Client: The target is the bacterial molybdopterin synthase catalytic subunit: MTPFTLSQAPLTPETHRTVLQDASAGAYACFEGWVRDHNEGRAVIRLEYEAFEALANLEGARIVQEAITRYGVRAACVHRVGSLEIGDLAVWVGVSAPHRGPAFDACRYIIDEVKHRVPIWKKEHYLDGDSGWVNCEHCAAHARHAHSPG

The starting antibody Fv is: VH: EVQLVESGGGVVQPGRSLRLSCAASGFTLKDDTMHWVRQAPGKGPEWVAVIGLYPDAKHSADSVKGRFTISRDNSFNTLYLQMNSLGPEDTAVYYCARDKLPPLPGEEEESDDFWGQGTLVTVSS VL: QSVLTQPPSVSGAPGQRVTISCTGSSSNIGWGLWVHWYQQLPGRAPKLLIFDGNLRASGVPDRFSGSKSGTSASLAITGLQTEDEAYYYCQSLGENFRGLVFGGGTKVTVL

Structure prediction before any mutation:
Amino acid sequence: MTPFTLSQAPLTPETHRTVLQDASAGAYACFEGWVRDHNEGRAVIRLEYEAFEALANLEGARIVQEAITRYGVRAACVHRVGSLEIGDLAVWVGVSAPHRGPAFDACRYIIDEVKHRVPIWKKEHYLDGDSGWVNCEHCAAHARHAHSPG
Amino acid sequence: EVQLVESGGGVVQPGRSLRLSCAASGFTLKDDTMHWVRQAPGKGPEWVAVIGLYPDAKHSADSVKGRFTISRDNSFNTLYLQMNSLGPEDTAVYYCARDKLPPLPGEEEESDDFWGQGTLVTVSS
Amino acid sequence: QSVLTQPPSVSGAPGQRVTISCTGSSSNIGWGLWVHWYQQLPGRAPKLLIFDGNLRASGVPDRFSGSKSGTSASLAITGLQTEDEAYYYCQSLGENFRGLVFGGGTKVTVL
């Protein structure tokens, strides 16, 4: 496993977290992002995720490595791409650390920065018809082309 | 403007101690991961120690483990390297450095990564 | 204690291309950690040249390029100029994701 991975296969947190095992770690913290059945009051029936793969891998790897040195932790992140159903796991962030404080802080840092910096787009399919793309936050400064709903 | 100024180097006999200082300006040390890196004459850089945001987020290279301690004093915005039991193999220029990467293309960032100019430590009889 | 392996020297005439290799392990370059390259002029501190394996730092000419594959990284200098004569170091995260590891350095000589 690498620091940041885009996966077309369903995520397997139990397997992913094995790279974080460390005899000196007293804490493990994780974040799992799930596909919900609604967004902004509309019923969502499925999602598609698309990424600018080269830049997403670079930004994602930078974010995880920043967290490792900033908080003194081991960490990794896997983001699903392709078609997802309601309840599917869209993203997993895992962190192991000597103590819980650094674990929580690094986990929060990684997911927040991934959502702000990594060029991954979400297309929501609504019960009443096809839909538009929902942008990642702050992706406009990259070579990412607007596939956005606007 | 960001500046890092190392001091405290000098000539010292084997077995003695020195404390190096790195005065930071233009940014707040407590918010950044900081490193000490050394370079022996005619050799490449060697990482010495890192201090992150938490007190126990610090580590040292195996070559100096147990002898050197990285720390910082946020009141004076200063990074330290306490060097004990010095030997000839510790002779080097010592740099402090910020652990910050430049922005990716298309991103805007005001801060730059840089190393200080270094302070020379010479261990000889 | 781990060191990234670089050739001790390379040389080329003005206008030529030179390439510097940096060989690591599965626990650093091979795991997908970033690789940075530094240029060091005599009497100066090392200066960041290439980061994240292939991205140029601000002000670095496009004749400098980086790549990585497997457990190795490479720096290429095309259109070699006399001011490129310097030492070049690669750098990655150290083992156990703690600290940094540098290469031993490559002296580039312009003939």

Consultant: Every structure and binding change here is a computed prediction, not a measurement.

Client: With each chain numbered sequentially, how does VH L53Y plus VL L93V rank against the starting design?

Consultant: The start is predicted to bind far more strongly and stays the incumbent. Its VH Leu53, in CDR-H2, rests against target Arg70 and Tyr71 and forms a backbone hydrogen bond with Arg70. VL Leu93 grazes target Gln65 and Thr69. Tyrosine may be too bulky, but the mutant has no reliable pose to show it.

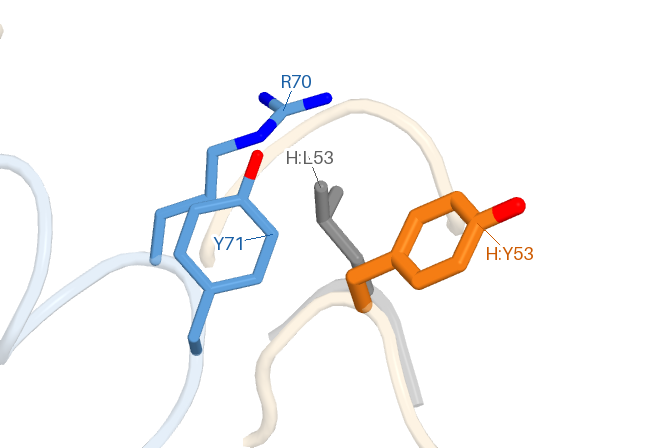
VH L53Y is shown by target Arg70 and Tyr71, with the old side chain gray, the new one orange and target residues blue. Each close-up shows one of several predicted models, with close polar atoms joined by dashes; the description keeps to bonds found in a majority of the models.

Client: Does binding get worse or better with VH L104S and VL L33F?

Consultant: Worse, the prediction says. In the incumbent, VH Leu104 of CDR-H3 lies against target Glu59 and Arg62, and VL Leu33 of CDR-L1 against target Gln65. Serine would offer less packing surface, though the mutant's placement is uncertain and neither substitution can be singled out.

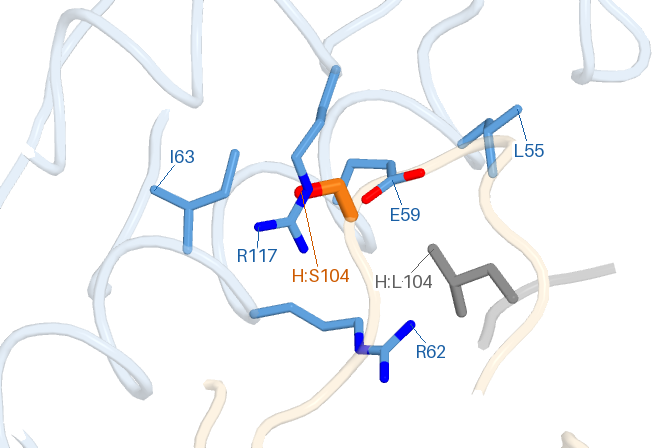
VH L104S is laid onto the earlier pose near target Glu59 and Arg62.

Client: Say whether VH T33V, VH Y54D and VL W34F raise binding.

Consultant: They don't; they lower predicted binding. VH Thr33 hydrogen-bonds to the backbone of target Thr69. VH Tyr54 meets target Tyr71 and Pro102 and hydrogen-bonds to Asp105, while VL Trp34 touches target Gln65. Valine lacks the hydroxyl and aspartate might repel target Asp105, but without a dependable mutant structure these are guesses.

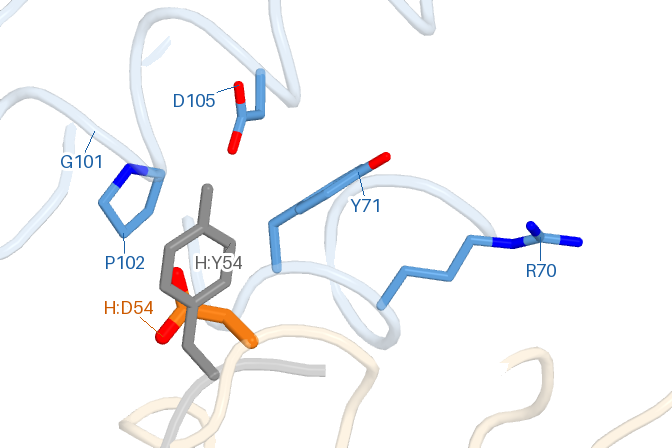
VH Y54D is shown with target Tyr71, Pro102 and Asp105.

Client: Is VH A57V with VL W31Y, W34F and F97W an upgrade?

Consultant: Yes, a large predicted upgrade, and it becomes the incumbent. VL Trp31 touches target Pro3 and hydrogen-bonds to the Met1 backbone; tyrosine instead covers Met1, Thr2, Pro3 and Val19 and bonds to the Ala75 backbone. VL Phe34, in the framework, adds target Ala61 and Arg62 and a backbone hydrogen bond to Gln65. Where VL Phe97 skims target Ile68 and Arg74, tryptophan settles against both and Val19. VH Val57 stays peripheral, and VH Asp99 loses its hydrogen bond to target Thr69. Better-fitting aromatics probably explain the gain, though the credit belongs to the set.

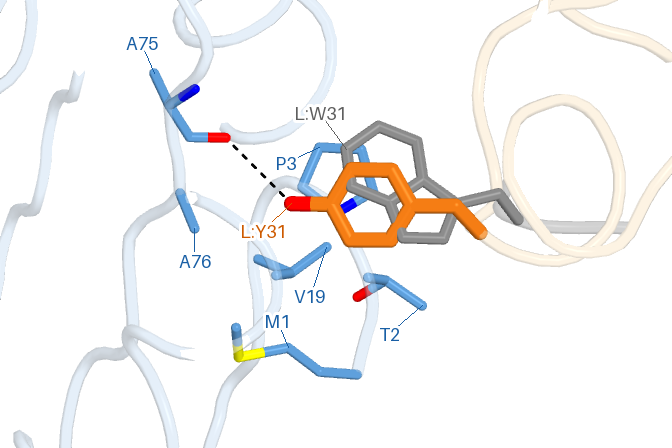
VL W31Y is shown among target Met1, Thr2, Pro3, Val19 and Ala75.

Client: Choose a label for VL Y31L with VL L55M: beneficial, detrimental or neutral.

Consultant: Detrimental, strongly so in the prediction. Leucine lacks the ring that VL Tyr31 spreads over the target's N-terminus, as well as its hydroxyl. VL Leu55, in CDR-L2, normally meets target Leu58. Either contact could suffer, and the mutant cannot be placed with confidence.

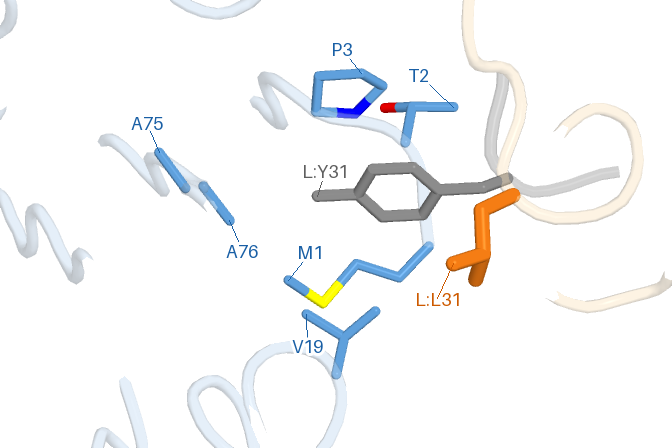
VL Y31L is shown beside target Met1, Pro3, Val19 and Ala75.

Client: For VH L53M with VH L104P, which way does binding move?

Consultant: Downward, as modelled. VH Met53 keeps leucine's contact with target Arg70. However, VH Leu104 spans target Leu58, Glu59 and Arg62, whereas proline only brushes Arg62. That lost packing is a plausible cause.

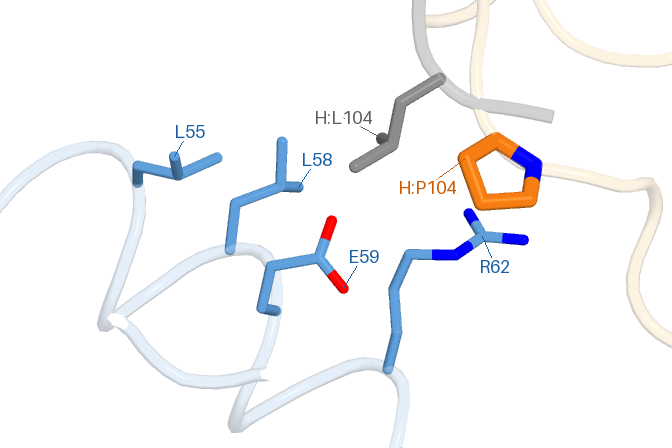
VH L104P is shown near target Leu58, Glu59 and Arg62.

Client: Rank VH T33V, P102D and E107Y plus VL R98N against the incumbent.

Consultant: The incumbent is expected to bind far more strongly. Its VL Arg98, in CDR-L3, forms a salt bridge with target Asp22 and a hydrogen bond with Ser24, and neutral asparagine cannot keep that bridge. Hydrogen bonds from VH Thr33 to target Thr69 and from the VH Pro102 backbone to target Arg62 are also at risk. Replacing VH Glu107 might ease repulsion from target Glu59, but no trustworthy pose emerges to separate these effects.

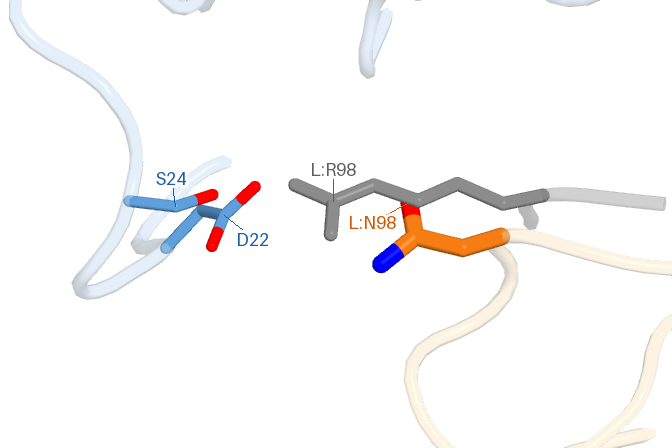
VL R98N is laid onto the earlier pose beside target Asp22 and Ser24.

Client: Is binding better or worse with VL L55S and L93P?

Consultant: Much worse, by prediction. VL Leu55 rests on target Leu58, which serine no longer holds. VL Leu93 rests on target Thr69, while proline merely grazes Gln65. VL Trp97 also loses target Val19, and VL Arg98 its salt bridge, suggesting that proline may distort CDR-L3.

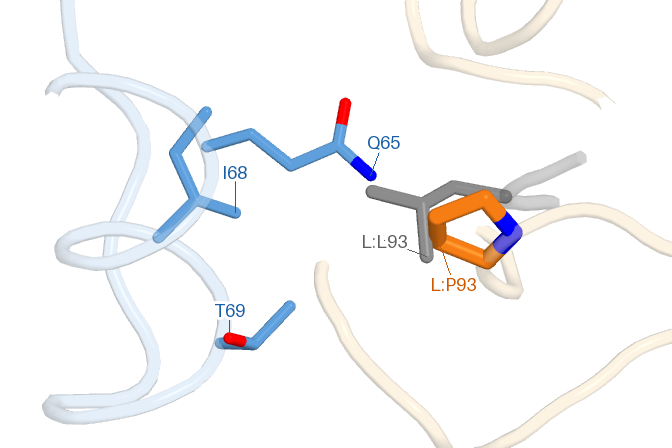
VL L93P is shown with target Gln65, Ile68 and Thr69.

Client: Do VH D99Q and L104Y raise binding?

Consultant: No, computed binding falls sharply. VH Asp99 touches target Thr69, but glutamine finds no lasting partner. VH Tyr104 trades leucine's patch on target Leu58, Glu59 and Arg62 for Glu66 and Arg117, hydrogen-bonding to Glu66. The new contacts apparently fail to make up for the old.

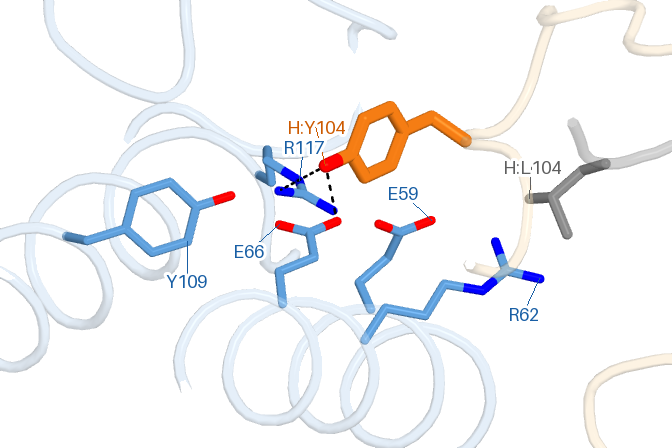
VH L104Y is shown near target Glu59, Arg62, Glu66 and Arg117, with the old binder laid onto the new pose.

Client: Is VL L33F with VL E95D an upgrade?

Consultant: Yes, a predicted upgrade, and the new incumbent. VL Leu33 only skims target Pro3, Gln65 and Ile68, whereas phenylalanine packs against them, perhaps filling a gap. VL Asp95 just reaches target Arg74, where glutamate has no stable contact. VH Leu53 and Val57 gain target Tyr71, and VH Asp99 replaces VH Thr33 in hydrogen-bonding to target Thr69, although VH Tyr54 loses some packing.

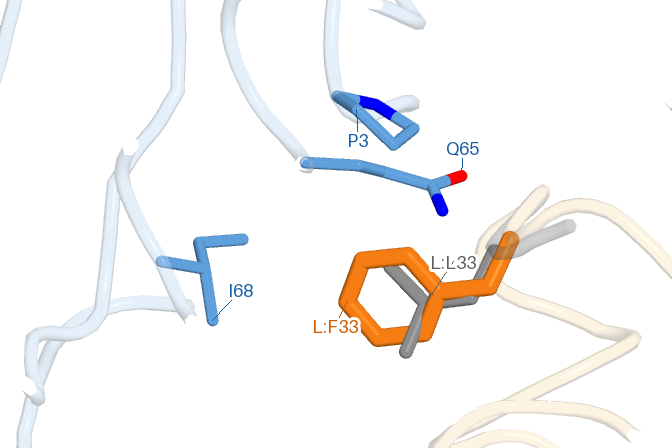
VL L33F is shown by target Pro3, Gln65 and Ile68.

Client: Is VH P103R with VL Y31G and F51L beneficial, detrimental or neutral?

Consultant: Highly detrimental, as modelled. Glycine leaves only faint contact with the target's N-terminus, which VL Tyr31 covers along with target Val19. VH position 103 grazes target Arg62 either way, and VL Leu51 loses phenylalanine's light touch there. VH Leu101 and VL Trp97 lose packing too. The missing tyrosine ring seems the likeliest cause.

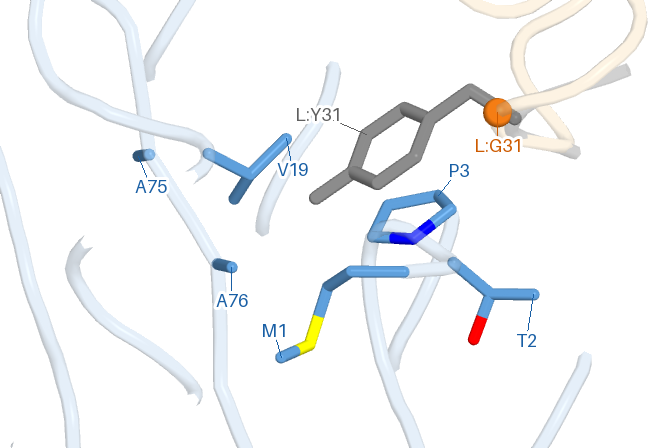
VL Y31G is shown against target Met1, Thr2, Pro3 and Val19.

Client: Give the direction of any change with VH G52A and VL N54S.

Consultant: Steeply downward in predicted binding. VH Gly52 skims target Thr69 and Arg70, while alanine presses on Tyr71. VL position 54 has no steady contact either way. VH Thr33 gains hydrogen bonds, but VH Asp99 and VL Tyr31 lose theirs, and VH Val57 leaves target Tyr71. The added methyl may shift the fit, though these mixed changes hardly explain so large a drop.

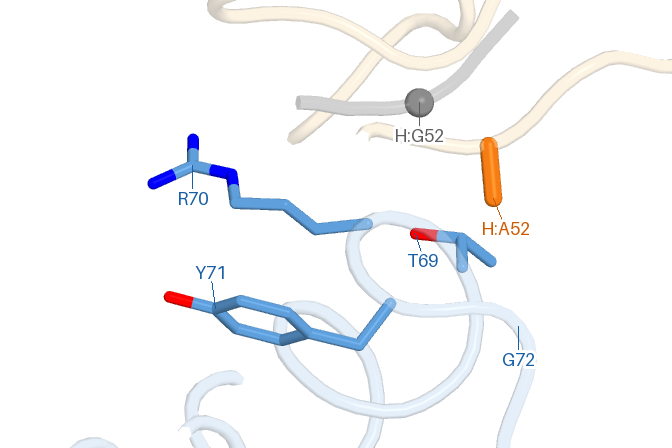
VH G52A is shown beside target Thr69, Arg70 and Tyr71.

Client: Which binds more strongly, the incumbent or VH T33I with VL G32R and L93Y?

Consultant: The incumbent, by a wide predicted margin. VH Thr33 sits against target Thr69, VL Gly32 lies near target Pro3 and Gln65, and VL Leu93 near target Ile68 and Thr69. Every substitution adds bulk, so crowding is plausible, but the mutant's pose is unresolved.

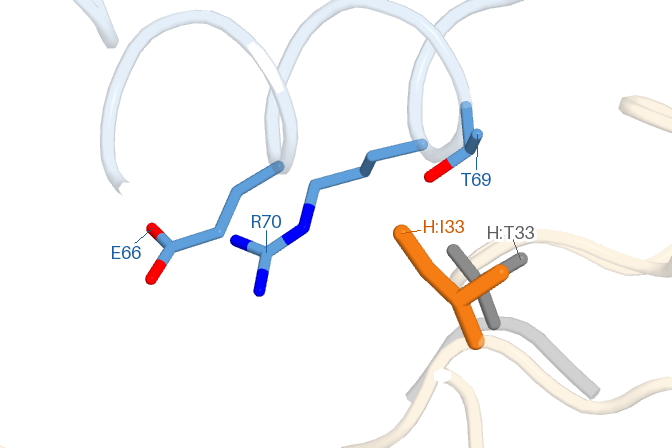
VH T33I is laid onto the earlier pose by target Glu66, Thr69 and Arg70.

Client: Does binding get worse or better with VH E110Y plus VL G53D and N54S?

Consultant: Better, the prediction says, so this becomes the incumbent. VH Tyr110 brushes target Arg62, where glutamate has no lasting contact, and neither VL position engages the target before or after. VH Tyr54 regains target Pro102 and the VL Gly32 backbone bonds to target Gln65, while VH Leu101, VL Tyr31 and VL Phe33 shed some contact. The contacts don't clearly explain the gain.

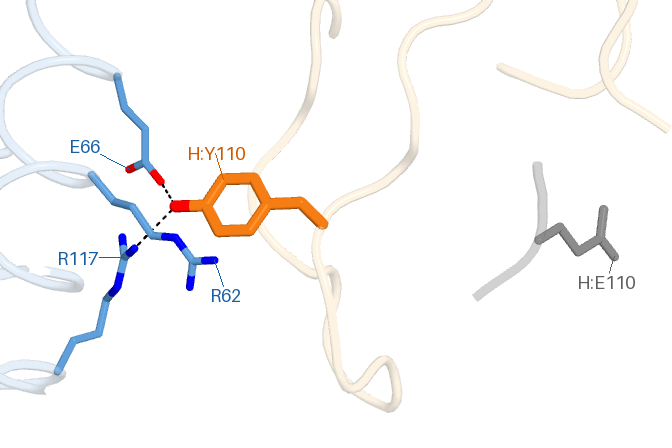
VH E110Y is shown near target Arg62, Glu66 and Arg117, with the old binder laid onto the new pose.

Client: Say whether VH T33V, Y54D and K100D raise binding.

Consultant: They don't; predicted binding is about flat, and the incumbent stays. VH Val33 packs against target Thr69 and Arg70, which threonine only grazes. VH Asp54 gives up tyrosine's contacts with target Tyr71, Pro102 and Asp105, and VH position 100 stays unengaged. Gains may offset losses. Since T33V and Y54D also appear in an earlier losing mutant, their effect may depend on the surrounding sequence.

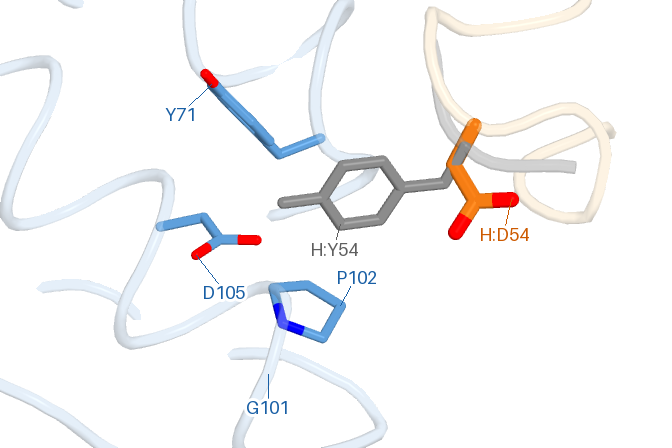
VH Y54D is shown by target Tyr71, Gly101, Pro102 and Asp105.

Client: Which design is best overall?

Consultant: The incumbent, which is predicted to bind far better than the start and has a confidently modelled interface. It carries VH A57V and E110Y with VL W31Y, L33F, W34F, G53D, N54S, E95D and F97W: VH: EVQLVESGGGVVQPGRSLRLSCAASGFTLKDDTMHWVRQAPGKGPEWVAVIGLYPDVKHSADSVKGRFTISRDNSFNTLYLQMNSLGPEDTAVYYCARDKLPPLPGEEEYSDDFWGQGTLVTVSS VL: QSVLTQPPSVSGAPGQRVTISCTGSSSNIGYGFFVHWYQQLPGRAPKLLIFDDSLRASGVPDRFSGSKSGTSASLAITGLQTEDEAYYYCQSLGDNWRGLVFGGGTKVTVL

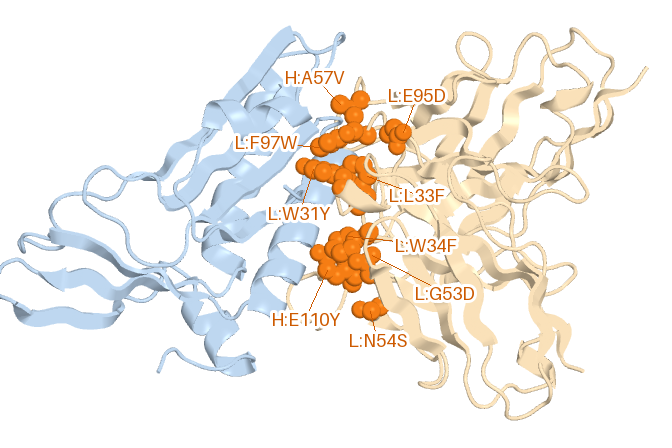
The final complex shows the target in pale blue and the binder in pale orange, with side chains that differ from the start as orange spheres.

Client: What does this target want from a binder?

Consultant: The predictions favor aromatic side chains on VL: Tyr31 over the target's N-terminus and Val19, Phe33 on target Pro3, Phe34 along the target helix from Leu58 to Gln65, and Trp97 on the patch around target Val19, Leu20 and Ile68. Complementary charges flank them, with VL Asp52 pairing with target Arg62 and VL Arg98 with target Asp22.

On VH, they favor keeping Leu53 against target Arg70 and Tyr71, glycine at 52 and leucine at 104. VH Tyr54 reaches target Asp105 but appears replaceable in at least one setting.

They argue against removing the ring at VL 31 or the charge at VL 98, replacing VL Leu55 or Leu93, and adding bulk at VH 33 and VL 32 together. Every mutant combines substitutions, so each preference for a single position remains an inference.